Sequence variants of a minibinder modelled against an ASCH domain protein

The target was an ASCH domain-containing protein from Actinomycetota, possibly a single domain of a longer chain. The site spanned helices, loops and a short stretch of strand, where many acidic side chains lay among aromatic and aliphatic ones.

Target sequence: MPSSRSLEDLFADRPDLTGTAVAEIAFPGELRERLIAAYLDGTKTAGSSLLLEYEIADEPLPVPGDRSIMVDSQRRPVALLTVSAVDVVPMDEVDLRIAVGEGEGFASVDQWRAAHMEFWTSDDFRDEIGDPAFTPADDAPVVVEWVELGETF

Starting binder, 90 residues: DEEEEASEEAEEIVERFREFGEAKGKDPGPRLVRLLLRILRRWRRPRTSRGQKQVQRLRRRFEKLAKEFFKGDEEEFSKLLARFRALLRR

Here is the predicted structure of the unmutated complex.
Amino acid sequence: MPSSRSLEDLFADRPDLTGTAVAEIAFPGELRERLIAAYLDGTKTAGSSLLLEYEIADEPLPVPGDRSIMVDSQRRPVALLTVSAVDVVPMDEVDLRIAVGEGEGFASVDQWRAAHMEFWTSDDFRDEIGDPAFTPADDAPVVVEWVELGETF
Amino acid sequence: DEEEEASEEAEEIVERFREFGEAKGKDPGPRLVRLLLRILRRWRRPRTSRGQKQVQRLRRRFEKLAKEFFKGDEEEFSKLLARFRALLRR
Repeated sequence: MPSSRSLEDLFADRPDLTGTAVAEIAFPGELRERLIAAYLDGTKTAGSSLLLEYEIADEPLPVPGDRSIMVDSQRRPVALLTVSAVDVVPMDEVDLRIAVGEGEGFASVDQWRAAHMEFWTSDDFRDEIGDPAFTPADDAPVVVEWVELGETF
Repeated sequence: DEEEEASEEAEEIVERFREFGEAKGKDPGPRLVRLLLRILRRWRRPRTSRGQKQVQRLRRRFEKLAKEFFKGDEEEFSKLLARFRALLRR
């Protein structure tokens, strides 16, 4: 059944969840809803970023046990997500388990790498890091965040 | 035209942050303003999960830093944050 409960209503009913971080996956719209569905049906169990992406955003790496409330395009709570593990691997050691775990339909490591290299060599990314010729090295550290679906709302 | 209107709204939001800081004896700081402008330039441009994730990281960092800067002025912070979020919906 789809949830119609607001975050405010959830916190009133579940004060133990007050202060839990809110996860806004992607931008609201079709992409967010597709990624939510992938978490819910178990096909999405991971996400990848260069370590550099955490550095340029001054964002701490996730820690196993970290929880967040995944919200839909109307910011209504859908489910708890829990970080189950965090791996830092060289890009050339990303394997099929990671690629499939992205939940985006990658059927091979080559497909995963092509999609990620397209982003990491994009004008937007290069501009953000201040390097117009940036290309990640084959052994660039990739942070793989493994995520388990928890309670649904 | 839409890009020009968003740029004008962004400049107005920056001015409101500065006016708020002056009225309270606080300067929002060059880092906060630069981060706001970076987010606004890139909002709605990325079409992939990876690109959108990057922008969401910037947004989270901006909101955290802004909350720390406006500590003790939560009502005014909430007003400015609502304007920022409304701009992102345009």

The effect of each sequence change was inferred from modelling, so all structures and outcomes were computed rather than measured. The starting binder met the target through its second and third helices and the loop between them. Each variant was made from, and compared with, the best design so far, termed the incumbent. Residues belong to the binder unless assigned to the target.

1. Arg44Lys + Arg45Glu + Arg57Tyr + Arg61Leu presumably made the binder far inferior to the incumbent in binding the target. No reliable pose emerged. In the incumbent, Arg57 hydrogen-bonded to target Ser49 and Tyr54 and formed salt bridges with target Glu53 and Glu59. Arg45 paired with target Asp124, Arg61 rested on target Ala57, and Arg44 grazed target Phe27. Removing positive charge from an acidic interface was a plausible cause, although no mutation was isolated.

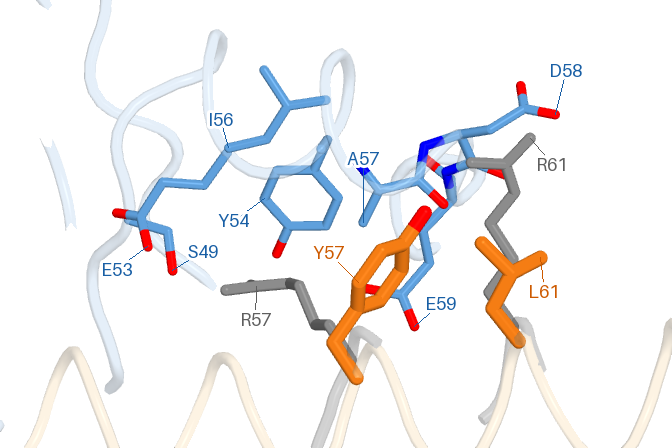
Arg57Tyr and Arg61Leu laid onto the earlier pose near target Glu53, Tyr54, Ala57 and Glu59, with old side chains gray, new ones orange and target residues blue. The close-ups each come from a single predicted structure, whose polar contacts are dashed; the discussion ignores those that don't recur across predictions.

2. In the Arg38Lys + Arg50Glu + Arg57Ala variant, predicted recognition of the target was much poorer. The complex could not be modelled with confidence. Arg38 had paired with target Glu128, while Arg50 had paired with target Glu104 and lain against target Ala115, His116 and Phe119. Glutamate at 50 would face a like charge, and alanine at 57 could supply none of the arginine's polar bonds. Either might have contributed.

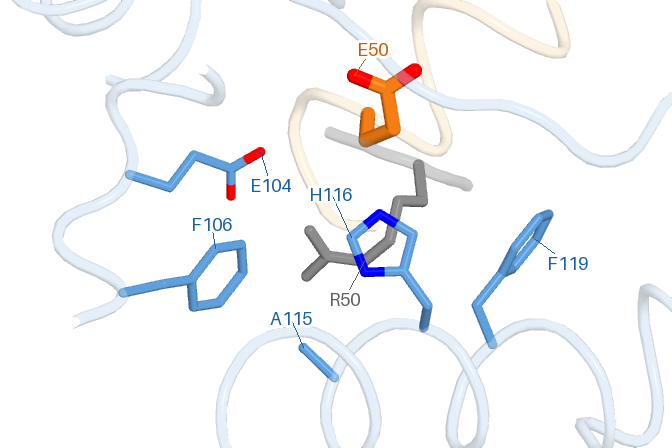
Arg50Glu laid onto the earlier pose near target Glu104, His116 and Phe119.

3. The Ser49Asn change was predicted to hurt binding severely. Ser49, at the start of the third helix, had hydrogen-bonded to target Glu104, and the variant had no dependable pose. Since asparagine can also donate hydrogen bonds, the result suggested that a larger polar group fitted this spot poorly.

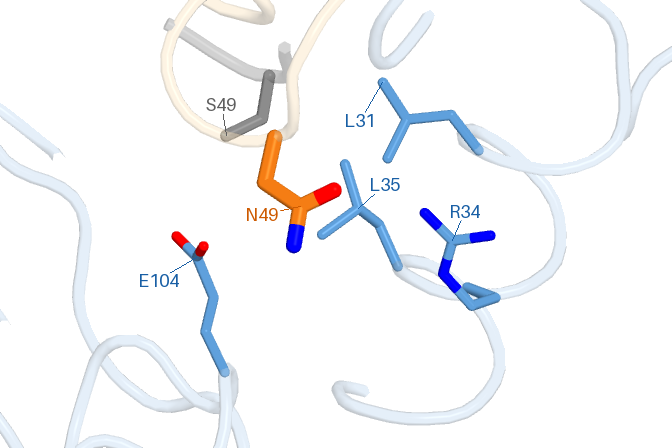
Ser49Asn with target Leu31, Arg34, Leu35 and Glu104.

4. Arg38Ala + Arg44Glu + Arg45Met + Gln52Ile left the binder far inferior to the incumbent in modelled binding. Ile52 lay against target Ile25, Ala26 and Phe27 but could not reproduce the glutamine's hydrogen bond to the backbone of target Phe27. Positions 38, 44 and 45 made no persistent contact, and the salt bridges from Arg38 and Arg42 to target Glu128 and from Arg45 to target Asp124 disappeared. Gln56 also lost its hydrogen bond to the target backbone. The added nonpolar contact apparently could not offset these combined losses.

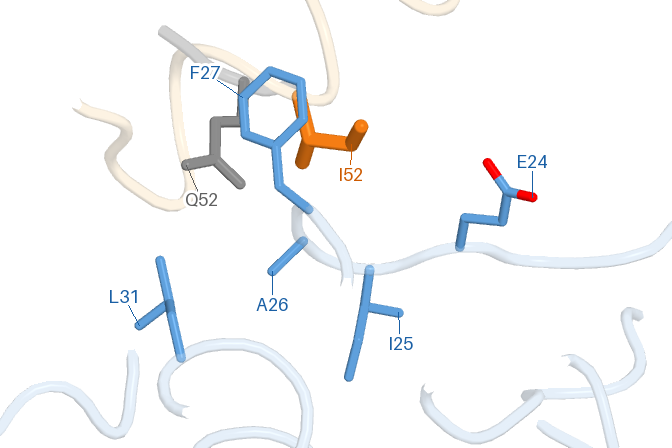
Gln52Ile with target Ile25, Ala26 and Phe27.

5. In the Pro46Leu + Ser49Asp + Arg59Pro variant, computed recognition was much poorer. No credible pose was obtained. Previously, Pro46 in the loop had touched target Phe27, and Arg59 had paired with target Glu24. Asp49 would put a carboxylate beside target Glu104, while Pro59 could disrupt the middle of the third helix; the effects could not be separated.

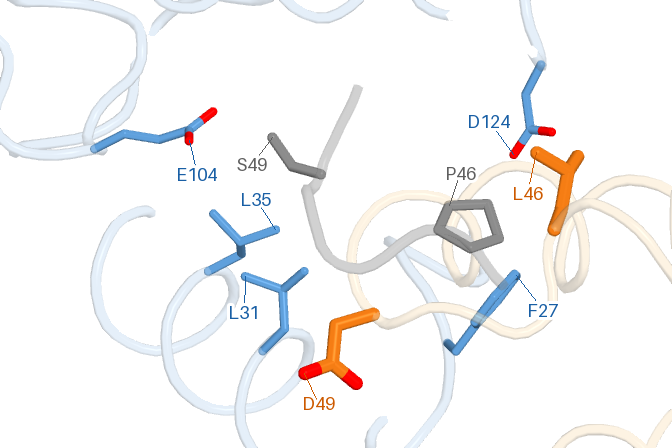
Ser49Asp and Pro46Leu laid onto the earlier pose near target Phe27, Leu31 and Glu104.

6. The Arg59Tyr change was predicted to be about neutral for binding, and the starting design remained the incumbent. Tyr59 made no lasting contact in place of the salt bridge to target Glu24. Gln56 gained a hydrogen bond to that residue's backbone, while Pro46 and Gln56 lost their packing on target Phe27 and Lys53 lost its bond to the backbone of target Ser48. The salt bridge appeared dispensable, so its loss alone was unlikely to explain variant 5.

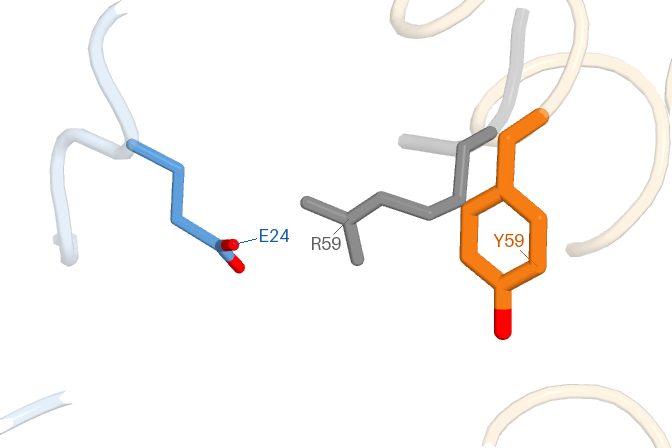
Arg59Tyr with target Glu24.

7. Arg42Leu presumably made the binder superior to the incumbent in binding, and it was carried forward. Arg42, in the second helix, had formed salt bridges with target Asp127 and Glu128 and a hydrogen bond to the backbone of target Asp124. Leu42 simply packed against that aspartate. Arg38 lost its bridge to target Glu128, but Gln54 gained hydrogen bonds to that glutamate and to the backbone of target Glu53. Exposed salt bridges often contribute little, and the helix-favoring leucine may have let neighboring residues settle more closely.

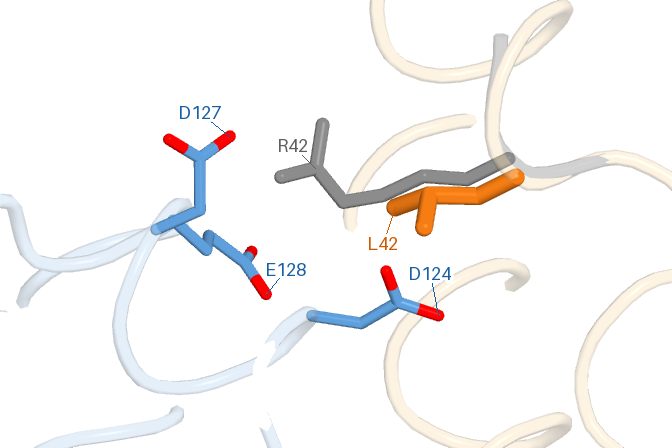
Arg42Leu with target Asp124, Asp127 and Glu128.

8. In the Phe20Tyr + Gln54Phe + Lys64Arg variant, predicted recognition was better, and this design became the incumbent. Phe54 gave up the glutamine's hydrogen bonds but kept its packing on target Glu53, Phe119 and Glu128 and extended it to target Ile56 and Phe125. An aromatic ring plausibly suited this hydrophobic patch. Unlike the lysine, Arg64 reached the target, pairing with its Glu59 and hydrogen-bonding to the backbone of its Ala57 and Asp58. Arg38 regained its salt bridge, and position 20, in the first helix, stayed off the interface. Either new set of contacts could have accounted for the gain.

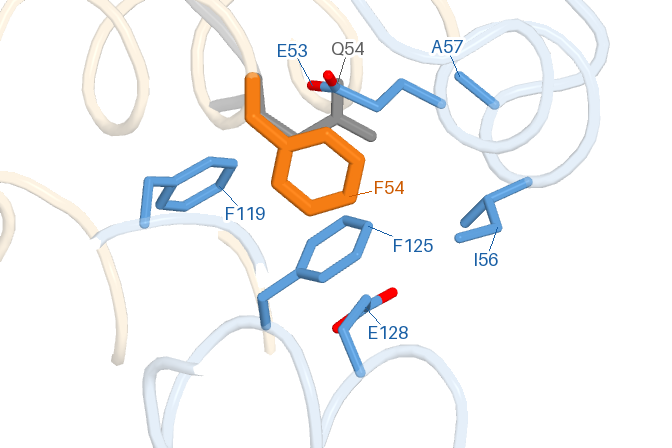
Gln54Phe with target Glu53, Ile56, Phe119, Phe125 and Glu128.

9. The Arg16Ile + Pro46Ala + Ser49Pro + Arg61Lys change was predicted to help binding, and all four mutations were retained. Pro49 exchanged the serine's hydrogen bond for packing against target Leu31 and Glu104. Proline is well tolerated at the start of a helix, and its compact ring may have fitted where asparagine and aspartate had not. Ala46 still touched target Phe27, Lys61 kept the arginine's contact with target Ala57 and its bond to the backbone of target Ile56, and position 16 lay away from the target. Pro49 was a plausible contributor but was not tested alone.

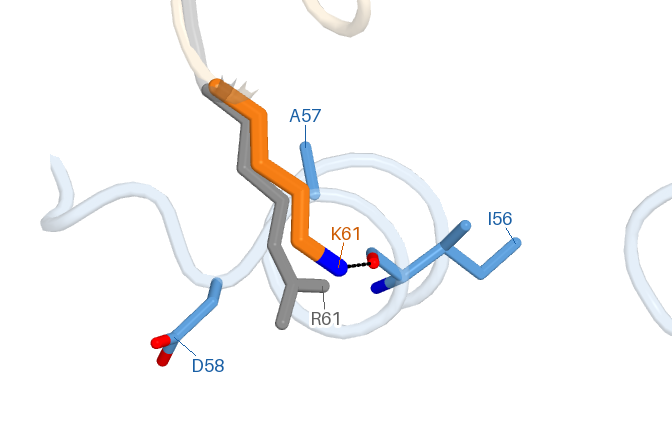
Arg61Lys with target Ile56, Ala57 and Asp58.

10. Arg38Met + Gln52Leu + Arg57Glu + Arg60Lys presumably made the binder far inferior to the incumbent in binding. Modelling did not settle on a trustworthy pose. Arg57 and Arg60 had both paired with target Glu59, and Glu57 would probably be repelled there. Met38 could not pair with target Glu128, nor could the Leu52 side chain hydrogen-bond to the target backbone. As in variants 1 and 2, replacement of Arg57 accompanied a large decline but was confounded with other mutations.

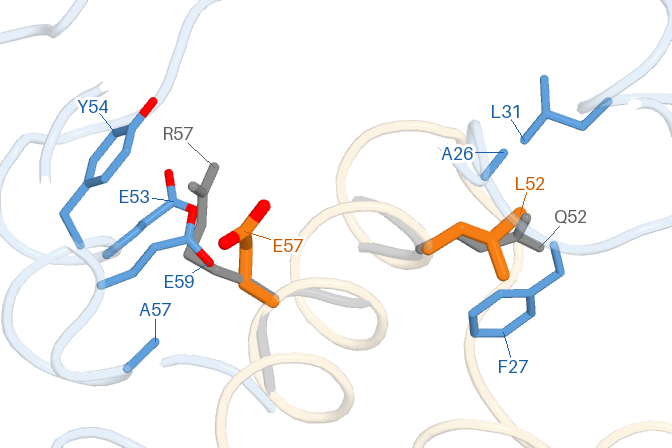
Arg57Glu and Gln52Leu laid onto the earlier pose near target Ala26, Phe27, Glu53, Tyr54 and Glu59.

11. In the Arg89Ala variant, computed recognition was essentially intact, and the incumbent was kept. Neither side chain, near the end of the fourth helix, made persistent contact with the target.

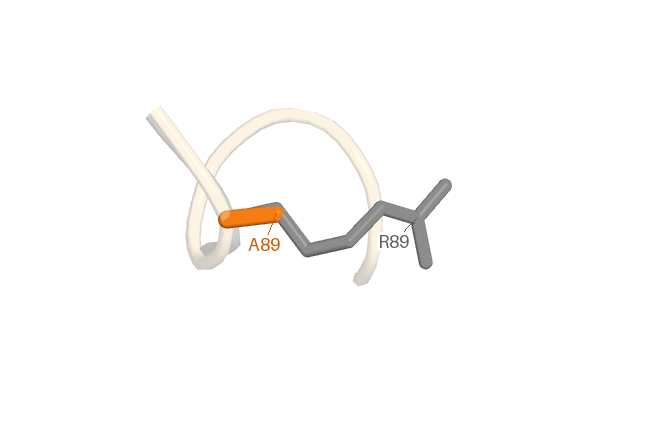
Arg89Ala, with no target residue close enough to be drawn.

12. The Arg41Lys change was predicted to be roughly neutral for binding and was not adopted. Arg41, in the second helix, had paired with target Asp124. The shorter lysine kept the charge without holding the contact, suggesting that this bridge contributed little.

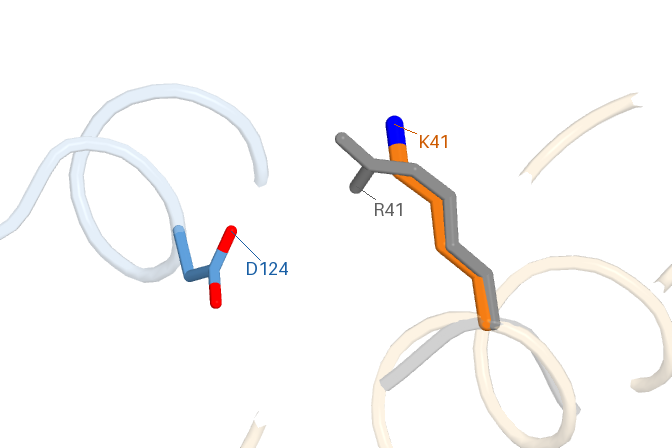
Arg41Lys with target Asp124.

13. Arg45Gly left the binder on par with the incumbent in expected binding and was not carried forward. The salt bridge to target Asp124 vanished, while Arg38 and Leu58 gained packing on target Glu128 and Lys53 gained a hydrogen bond to target Ser49. Loss of this bridge alone therefore seemed an unlikely explanation for variants 1 and 4.

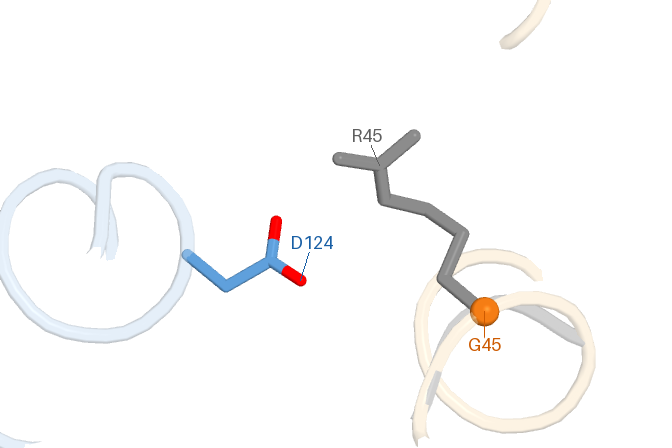
Arg45Gly with target Asp124.

14. In the Thr48Ser variant, modelled recognition was largely intact, and the incumbent stood. Both residues, in the loop, only brushed target Leu31, so the threonine's methyl group probably mattered little. Lys53 again bonded to target Ser49.

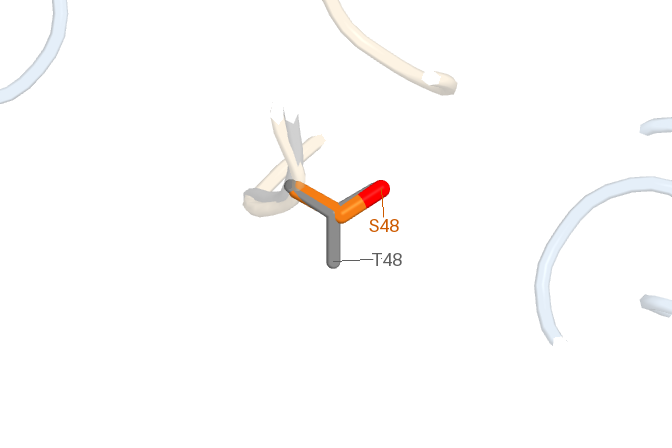
Thr48Ser, with no target residue close enough to be drawn.

15. The Lys79Glu change was predicted to be about neutral for binding and was not retained. This fourth-helix position made no stable target contact before or after, which probably explained why charge reversal was tolerated. New contacts from Lys53 to target Ser49 and from Leu58 to target Glu128 brought no evident benefit.

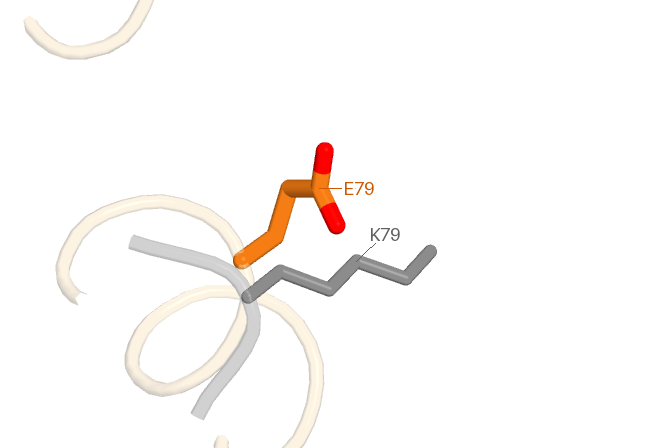
Lys79Glu, with no target residue close enough to be drawn.

The best design overall was variant 9, carrying Arg16Ile + Phe20Tyr + Arg42Leu + Pro46Ala + Ser49Pro + Gln54Phe + Arg61Lys + Lys64Arg. Its interface was modelled with confidence, and its predicted binding was far better than that of the starting design.

Final sequence: DEEEEASEEAEEIVEIFREYGEAKGKDPGPRLVRLLLRILRLWRRARTPRGQKFVQRLRRKFERLAKEFFKGDEEEFSKLLARFRALLRR

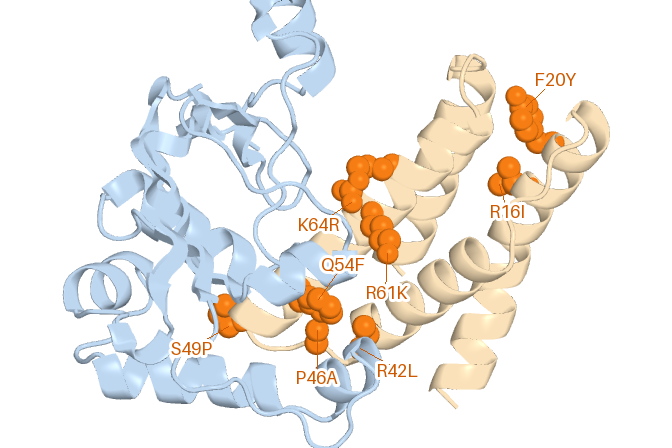
The whole final complex, with the target pale blue, the binder pale orange and side chains that differ from the start as orange spheres.

The predictions favored a positively charged third helix with well-placed nonpolar residues. Arg50 faced target Glu104, and Arg57, Arg60 and Arg64 converged on target Glu59. An aromatic ring at 54 covered the patch formed by target Ile56, Phe119 and Phe125, and a compact proline at 49 met target Leu31. Trp43, Ala46, Gln52, Val55 and Gln56 surrounded target Phe27, with the glutamines also bonding to the target backbone. Most of these preferences rested on modelled contacts and combined mutations; the only isolated gain came from leucine in place of arginine at 42. The arginines at 41, 45 and 59 were individually replaceable. The predictions argued against asparagine at 49 and, less directly, against acidic residues at 49, 50 or 57, proline within the third helix at 59, and replacing Arg38, Gln52 or Arg57.